The target is an MmcQ/YjbR family DNA-binding protein.

Target sequence: MATTWADVDELAGRLPGAEARVAHEGSPAWHAGRHTFARLRWDDDGRELVQVWTGEMDTEPALADRRDTFVRIDTFRYRVTMWARLDRLDRSELAELLLESYDIRGGRRRRGTTGLDDLLR

Starting nanobody, numbered sequentially along its chain: QVQLVESGGGLVQAGGSLRLSCAASGINSRINMLGWYRQAPGKERELVAGIWLPIDTIYYADSVKGRFTISRDNAKNTVYLQMNSLKPEDTAVYYCAAVSGRLDILYYWGQGTQVTVSS

All structures here are computed models, so every effect on binding is a prediction and not a measurement.

Q: What does Gly101→Leu do in the nanobody's CDR3?

A: The modelled interaction gets much stronger. Glycine offers only a backbone hydrogen bond to the target's Trp42. Leucine keeps that bond and lays its side chain against the target's Glu25, Gly26, Ser27 and Trp42. Covering this surface probably outweighs the loss of a few contacts elsewhere, including a backbone bond from binder Leu103 to Trp42. This mutant becomes the working design.

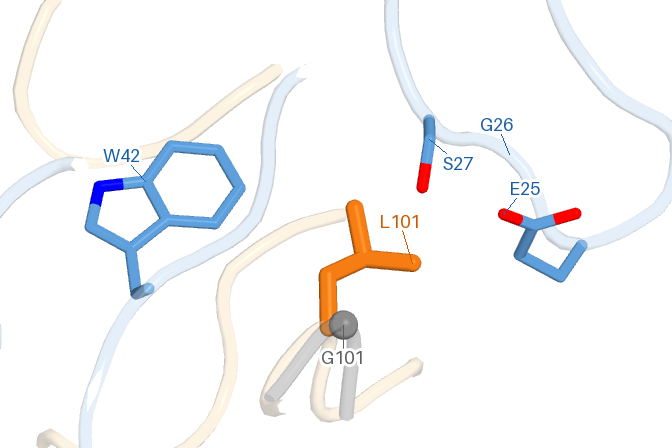
Gly101→Leu beside target Glu25, Gly26, Ser27 and Trp42, with the old side chain in gray, the new one in orange and target residues in blue. In every panel, a dashed line is a polar contact in that particular model; the text counts only contacts that most of the models share.

Q: How does Leu103→Gly fare, two places along the loop?

A: It is computed to be unfavorable. Leucine rests against the target's Leu49, Arg72 and Trp83, and its backbone bonds to Arg41. Glycine gives all that up and only grazes Trp42 and Asp44. Binder Arg30 gains a salt bridge to target Asp44, which apparently cannot make up for uncovering a largely hydrophobic patch. Leu103 stays.

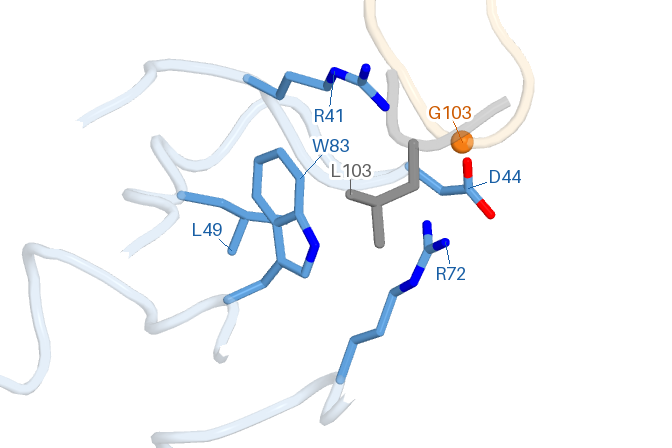
Leu103→Gly with target Arg41, Asp44, Leu49, Arg72 and Trp83.

Q: Suppose CDR3 takes Leu103→Val and Ile105→Gln together?

A: The pair is expected to hurt badly, and the mutant has no reliable docked position. Valine may be too short to reach the target's Leu49 and Trp83, while glutamine puts a polar amide where isoleucine lies against Glu25 and Arg41. Either could be responsible, and neither is kept.

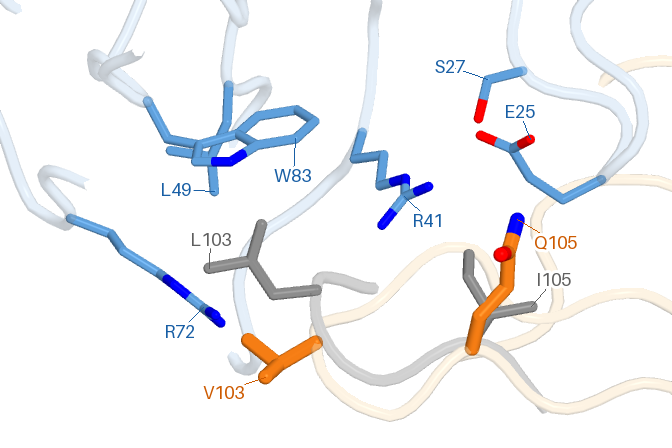
Leu103→Val and Ile105→Gln overlaid on the working design's pose, near target Glu25, Arg41, Leu49, Arg72 and Trp83.

Q: What about Tyr59→Asn in CDR2 with Arg102→Pro in CDR3?

A: This mutant is predicted to bind far more weakly, and its placement is uncertain. In the working design, Tyr59 touches the target's Val22, while Arg102 leans on Trp42 and bonds to the backbone of Asp43. Proline cannot donate that bond and could distort the loop, but its effect cannot be separated from the asparagine's. Both are dropped.

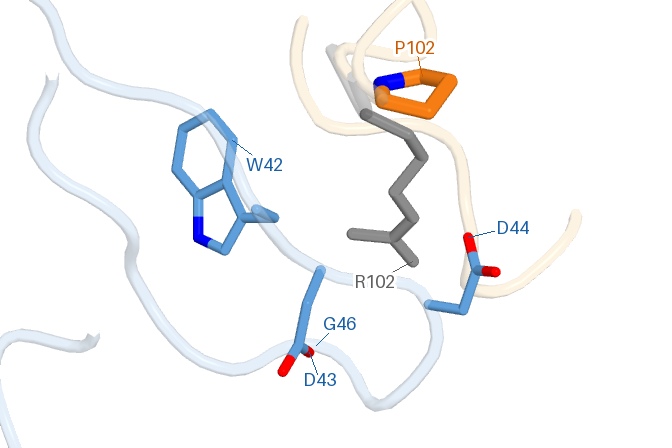
Arg102→Pro superimposed on the working design's pose, with target Trp42, Asp43, Asp44 and Gly46.

Q: What follows from Asn32→Gln in CDR1 plus Val99→Gly in CDR3?

A: The combination is computed to be strongly unfavorable, yielding no trustworthy complex. Asn32 sits against the target's Trp42, where a longer amide might fit poorly. Val99 only brushes target Glu25, though glycine there could loosen the base of the loop. The working design is unchanged.

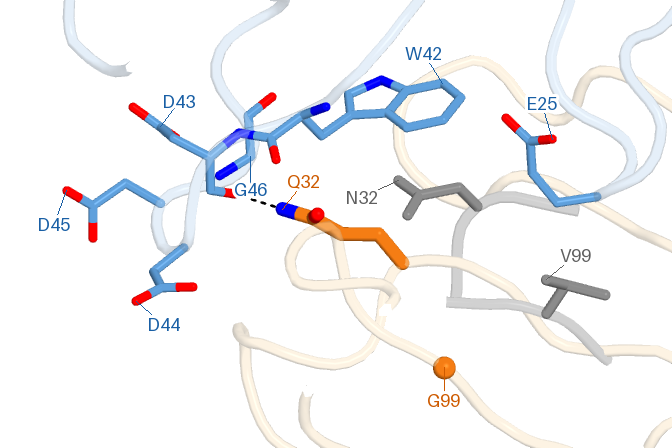
Asn32→Gln and Val99→Gly, with target Glu25, Trp42 and Asp43 to Gly46.

Q: And Asn32→Val on its own?

A: It is predicted to be very harmful, again without a dependable binding arrangement. This time position 32 alone is responsible. Although its neighbor on the target is the aromatic Trp42, extra hydrophobicity is evidently not enough. Valine branches close to the backbone and may fit worse than asparagine's flat, polar amide. Asn32 remains.

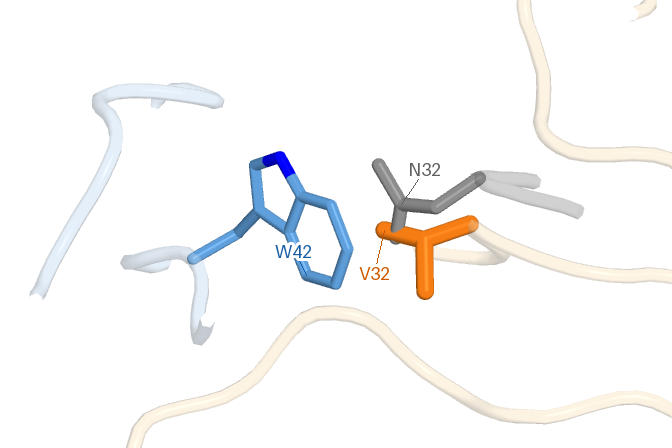
Asn32→Val next to target Trp42.

Q: Back in CDR3, what is the effect of Leu101→Ser?

A: The modelled interaction gets much weaker. Serine retains the backbone bond and packing with the target's Trp42 and adds a hydrogen bond to Ser27, but it no longer covers Glu25 and Gly26. A small polar group seems a poor trade for leucine's nonpolar bulk, so leucine stays.

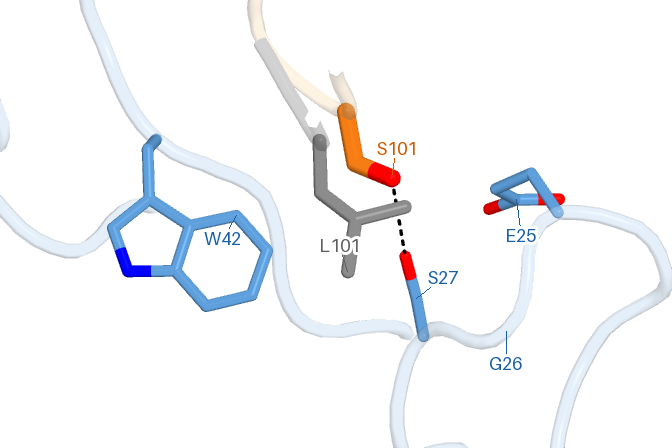
Leu101→Ser among target Glu25, Gly26, Ser27 and Trp42.

Q: What happens with Asn32→His in CDR1, alongside Leu101→Gly and Leu106→Pro in CDR3?

A: Together they are expected to hurt greatly, and no convincing pose emerges. Glycine removes the packing across the target's Glu25 to Ser27 and Trp42, a likely cost given the first mutant. Leu106 has no lasting target contact, but proline could bend the loop. Histidine's own effect beside Trp42 cannot be read from this mixture, and none of the three is adopted.

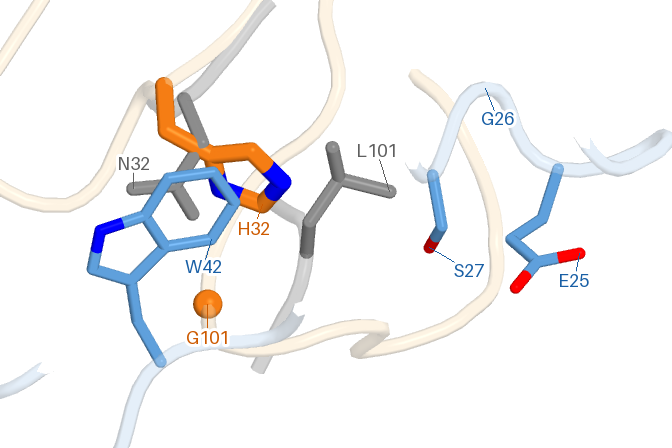
Leu101→Gly and Asn32→His laid over the working design's pose, with target Glu25, Gly26, Ser27 and Trp42.

Q: How does Leu101→Phe compare in CDR3?

A: It is predicted to bind more weakly. Phenylalanine touches the same target residues as leucine, Glu25 to Ser27 and Trp42, and keeps the backbone bond. Binder Tyr107 loses its packing on Glu25 while other contacts appear, so the contacts give no clear explanation. Perhaps the rigid ring fits less snugly. Leu101 is retained.

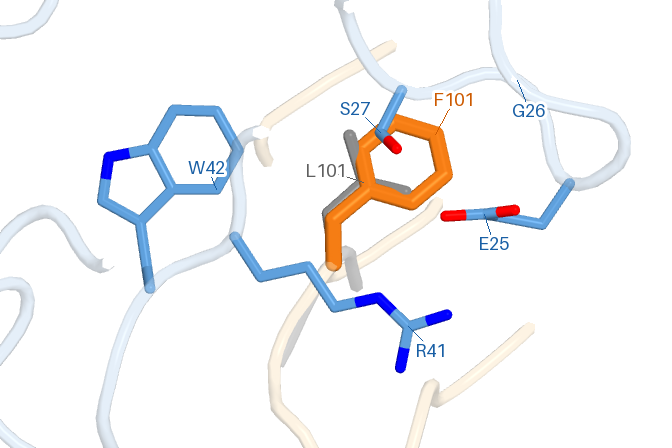
Leu101→Phe with target Glu25, Gly26, Ser27, Arg41 and Trp42.

Q: What if Asn32→Arg in CDR1 accompanies Leu103→Pro in CDR3?

A: The result is computed to be highly unfavorable, with the docking left unresolved. Arginine brings a long, charged chain to the spot beside the target's Trp42. Proline constrains the backbone that bonds to Arg41 and lacks leucine's reach toward Leu49, Arg72 and Trp83. The blame cannot be divided, and both are discarded.

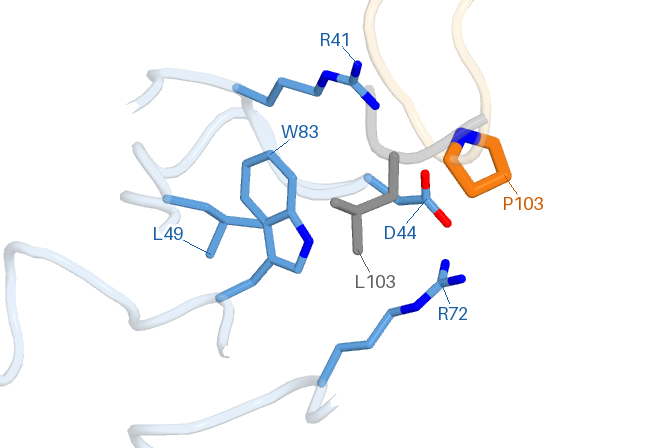
Leu103→Pro placed on the working design's pose, near target Arg41, Asp44, Leu49, Arg72 and Trp83.

Q: What does Leu103→Met do at that CDR3 position?

A: It is predicted to be helpful. Methionine preserves the packing on the target's Leu49, Arg72 and Trp83, and lies against Arg41 where leucine makes a backbone bond. Its longer, unbranched chain may adapt better to this patch of hydrophobic groups and arginine stems. Binder Arg30 also gains a salt bridge to target Asp44. Met103 joins the working design.

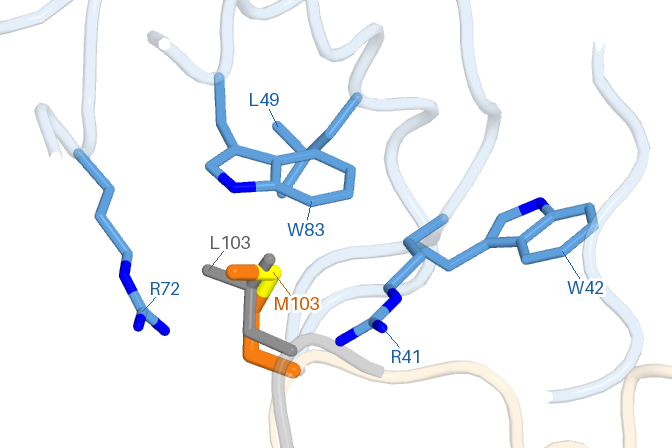
Leu103→Met with target Arg41, Trp42, Leu49, Arg72 and Trp83.

Q: How do Asn32→His in CDR1 and Pro54→Lys in CDR2 fare together?

A: This mutant is predicted to bind more tightly. Both positions touch the target's Trp42 before and after, and a histidine ring or a lysine chain could each suit its broad aromatic face. Elsewhere, binder Met33 gains contact with target Gly26 and binder Tyr37 with His24, while Arg30 loses its salt bridge and Arg102 its hold on Trp42 and Asp43. Neither replacement can be credited alone, and both are carried forward.

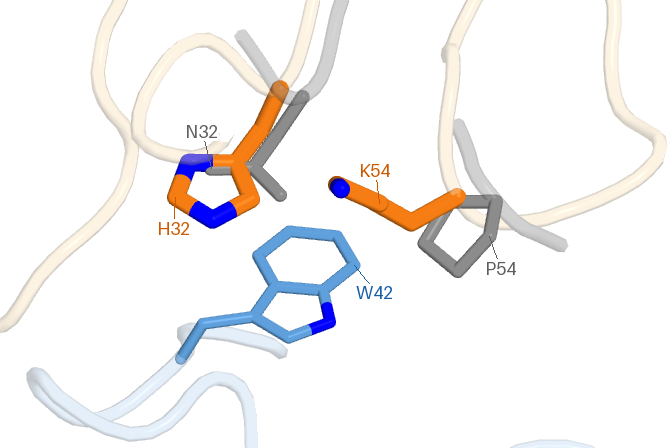
Asn32→His and Pro54→Lys around target Trp42.

Q: What comes of Leu101→Tyr in CDR3?

A: It is expected to hurt. Tyrosine keeps leucine's contacts and adds hydrogen bonds to the backbone of the target's Glu25 and Gly26. However, binder Met33 and Tyr37 lose their contacts with Gly26 and His24. As phenylalanine also falls short, an aromatic ring may be too bulky here, whatever bonds it adds. The working design keeps leucine.

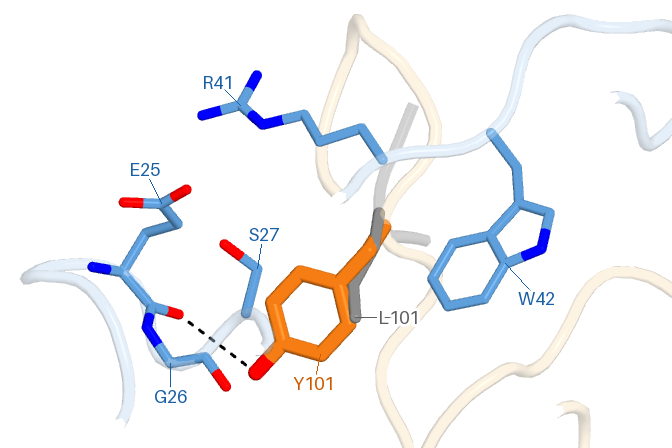
Leu101→Tyr with target Glu25, Gly26, Ser27, Arg41 and Trp42.

Q: What about Leu106→Glu, further along CDR3?

A: It is predicted to be harmless, but no help either. Neither side chain makes a persistent contact with the target, which probably explains why the new charge matters so little. Some contacts from binder Tyr37, Arg45 and Tyr107 to target His24 disappear without evident cost. The replacement is not taken up.

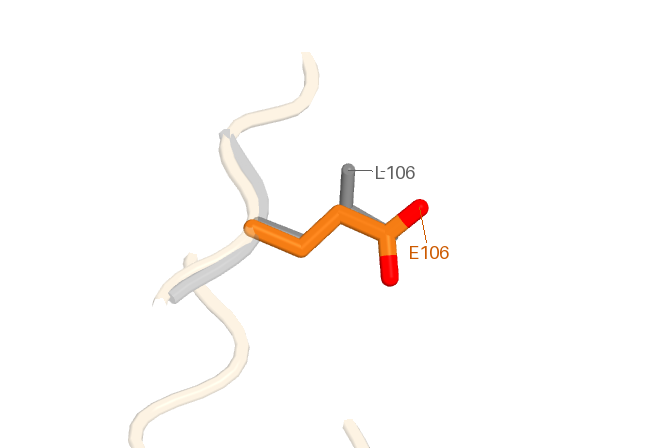
Leu106→Glu, with no target residue near enough to be drawn.

Q: And if Leu101→Tyr is paired with Ile105→Val in CDR3?

A: The modelled interaction gets weaker. Tyrosine again bonds to the backbone of the target's Glu25 and Gly26, and binder Met33 and Tyr37 again lose contacts. Valine, a carbon shorter than isoleucine, only skims target Glu25 and Arg41. Since tyrosine alone is already unfavorable, valine need not be at fault. The pair is set aside.

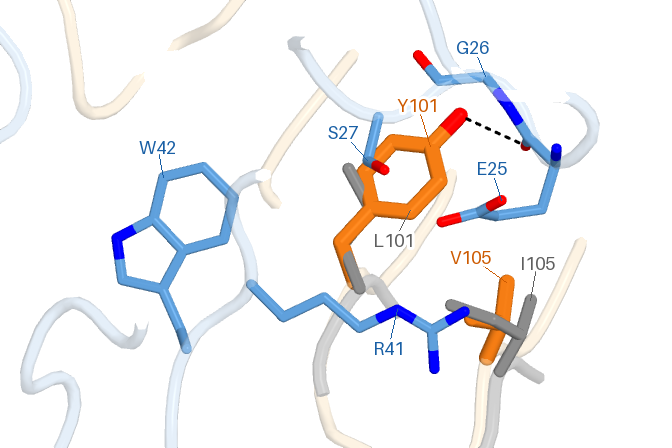
Leu101→Tyr and Ile105→Val with target Glu25, Gly26, Ser27, Arg41 and Trp42.

Q: What results from Trp52→Tyr and Tyr59→Ser in CDR2, with Ile105→Val in CDR3?

A: The set is computed to be favorable. Tyr52 keeps tryptophan's packing on the target's Gly26 and Pro28 and its bond to the Gly26 backbone, but lets go of Val22. Ser59 still touches Val22, and framework Leu47 now reaches it too. Val105 holds target Glu25 but not Arg41, and binder Tyr37 shifts from His24 to the Glu25 backbone. Smaller side chains may let the surfaces settle together, though no one replacement is isolated. All three enter the working design.

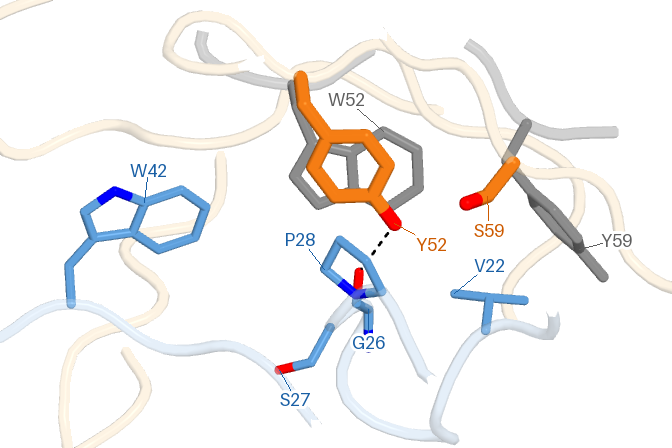
Trp52→Tyr and Tyr59→Ser with target Val22, Gly26, Ser27, Pro28 and Trp42.

Q: What do Leu101→Gly and Met103→Leu do to CDR3 now?

A: They are predicted to be severely harmful, leaving no credible complex. Glycine strips away the packing on the target's Glu25 to Ser27 and Trp42, and leucine alters the fit against Leu49, Arg72 and Trp83. Each undoes an earlier predicted gain, so both may contribute. Leu101 and Met103 stay.

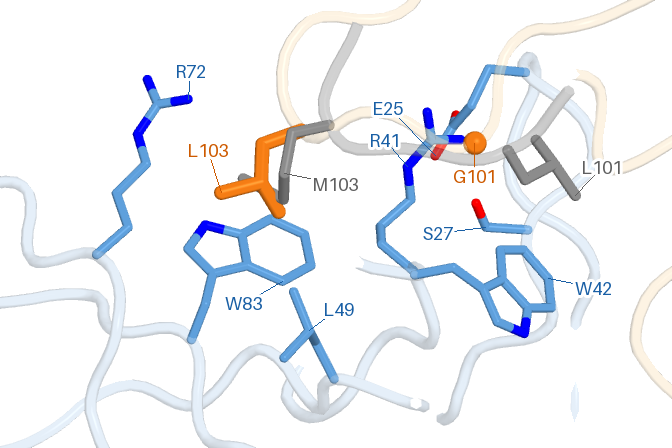
Met103→Leu and Leu101→Gly with target Glu25, Ser27, Arg41, Trp42, Leu49, Arg72 and Trp83.

The best design overall carries Asn32→His, Trp52→Tyr, Pro54→Lys, Tyr59→Ser, Gly101→Leu, Leu103→Met and Ile105→Val. It is predicted to bind far more tightly than the starting nanobody, with a confidently modelled interface.

Final sequence: QVQLVESGGGLVQAGGSLRLSCAASGINSRIHMLGWYRQAPGKERELVAGIYLKIDTISYADSVKGRFTISRDNAKNTVYLQMNSLKPEDTAVYYCAAVSLRMDVLYYWGQGTQVTVSS

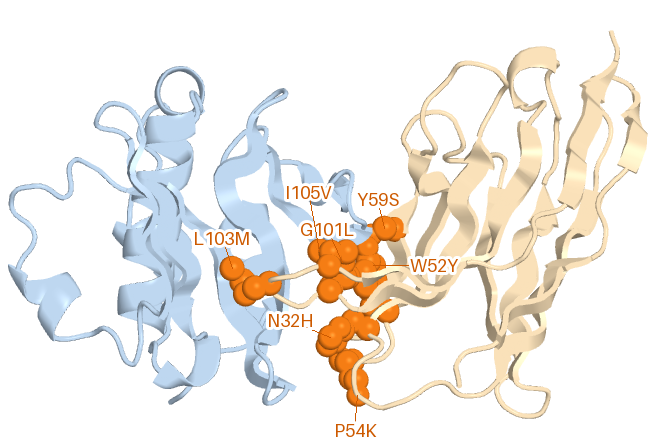
The final complex, with the target in pale blue, the binder in pale orange and side chains that differ from the start as orange spheres.

So what does this target want from a binder? The predictions favor a CDR3 with two nonpolar anchors. Position 101 does best with leucine, covering the target's Glu25 to Ser27 and Trp42 while its backbone bonds to Trp42. Position 103 does best with a long, flexible methionine against target Leu49, Arg72 and Trp83.

Around these, the models favor binder His32 and Lys54 together on target Trp42, and the combination of Tyr52 over Gly26 and Pro28, Ser59 by Val22 and Val105 on Glu25. Salt bridges from binder Arg102 to target Asp44 and from binder Asp62 to target Arg21 complete the interface, though their individual worth is untested.

The predictions argue against glycine, serine or aromatic rings at binder position 101, glycine at 103 and valine at 32. Proline in CDR3 also warrants caution, although it appears only alongside other replacements. At the central anchors, a well-fitting side chain is expected to matter more than an extra hydrogen bond.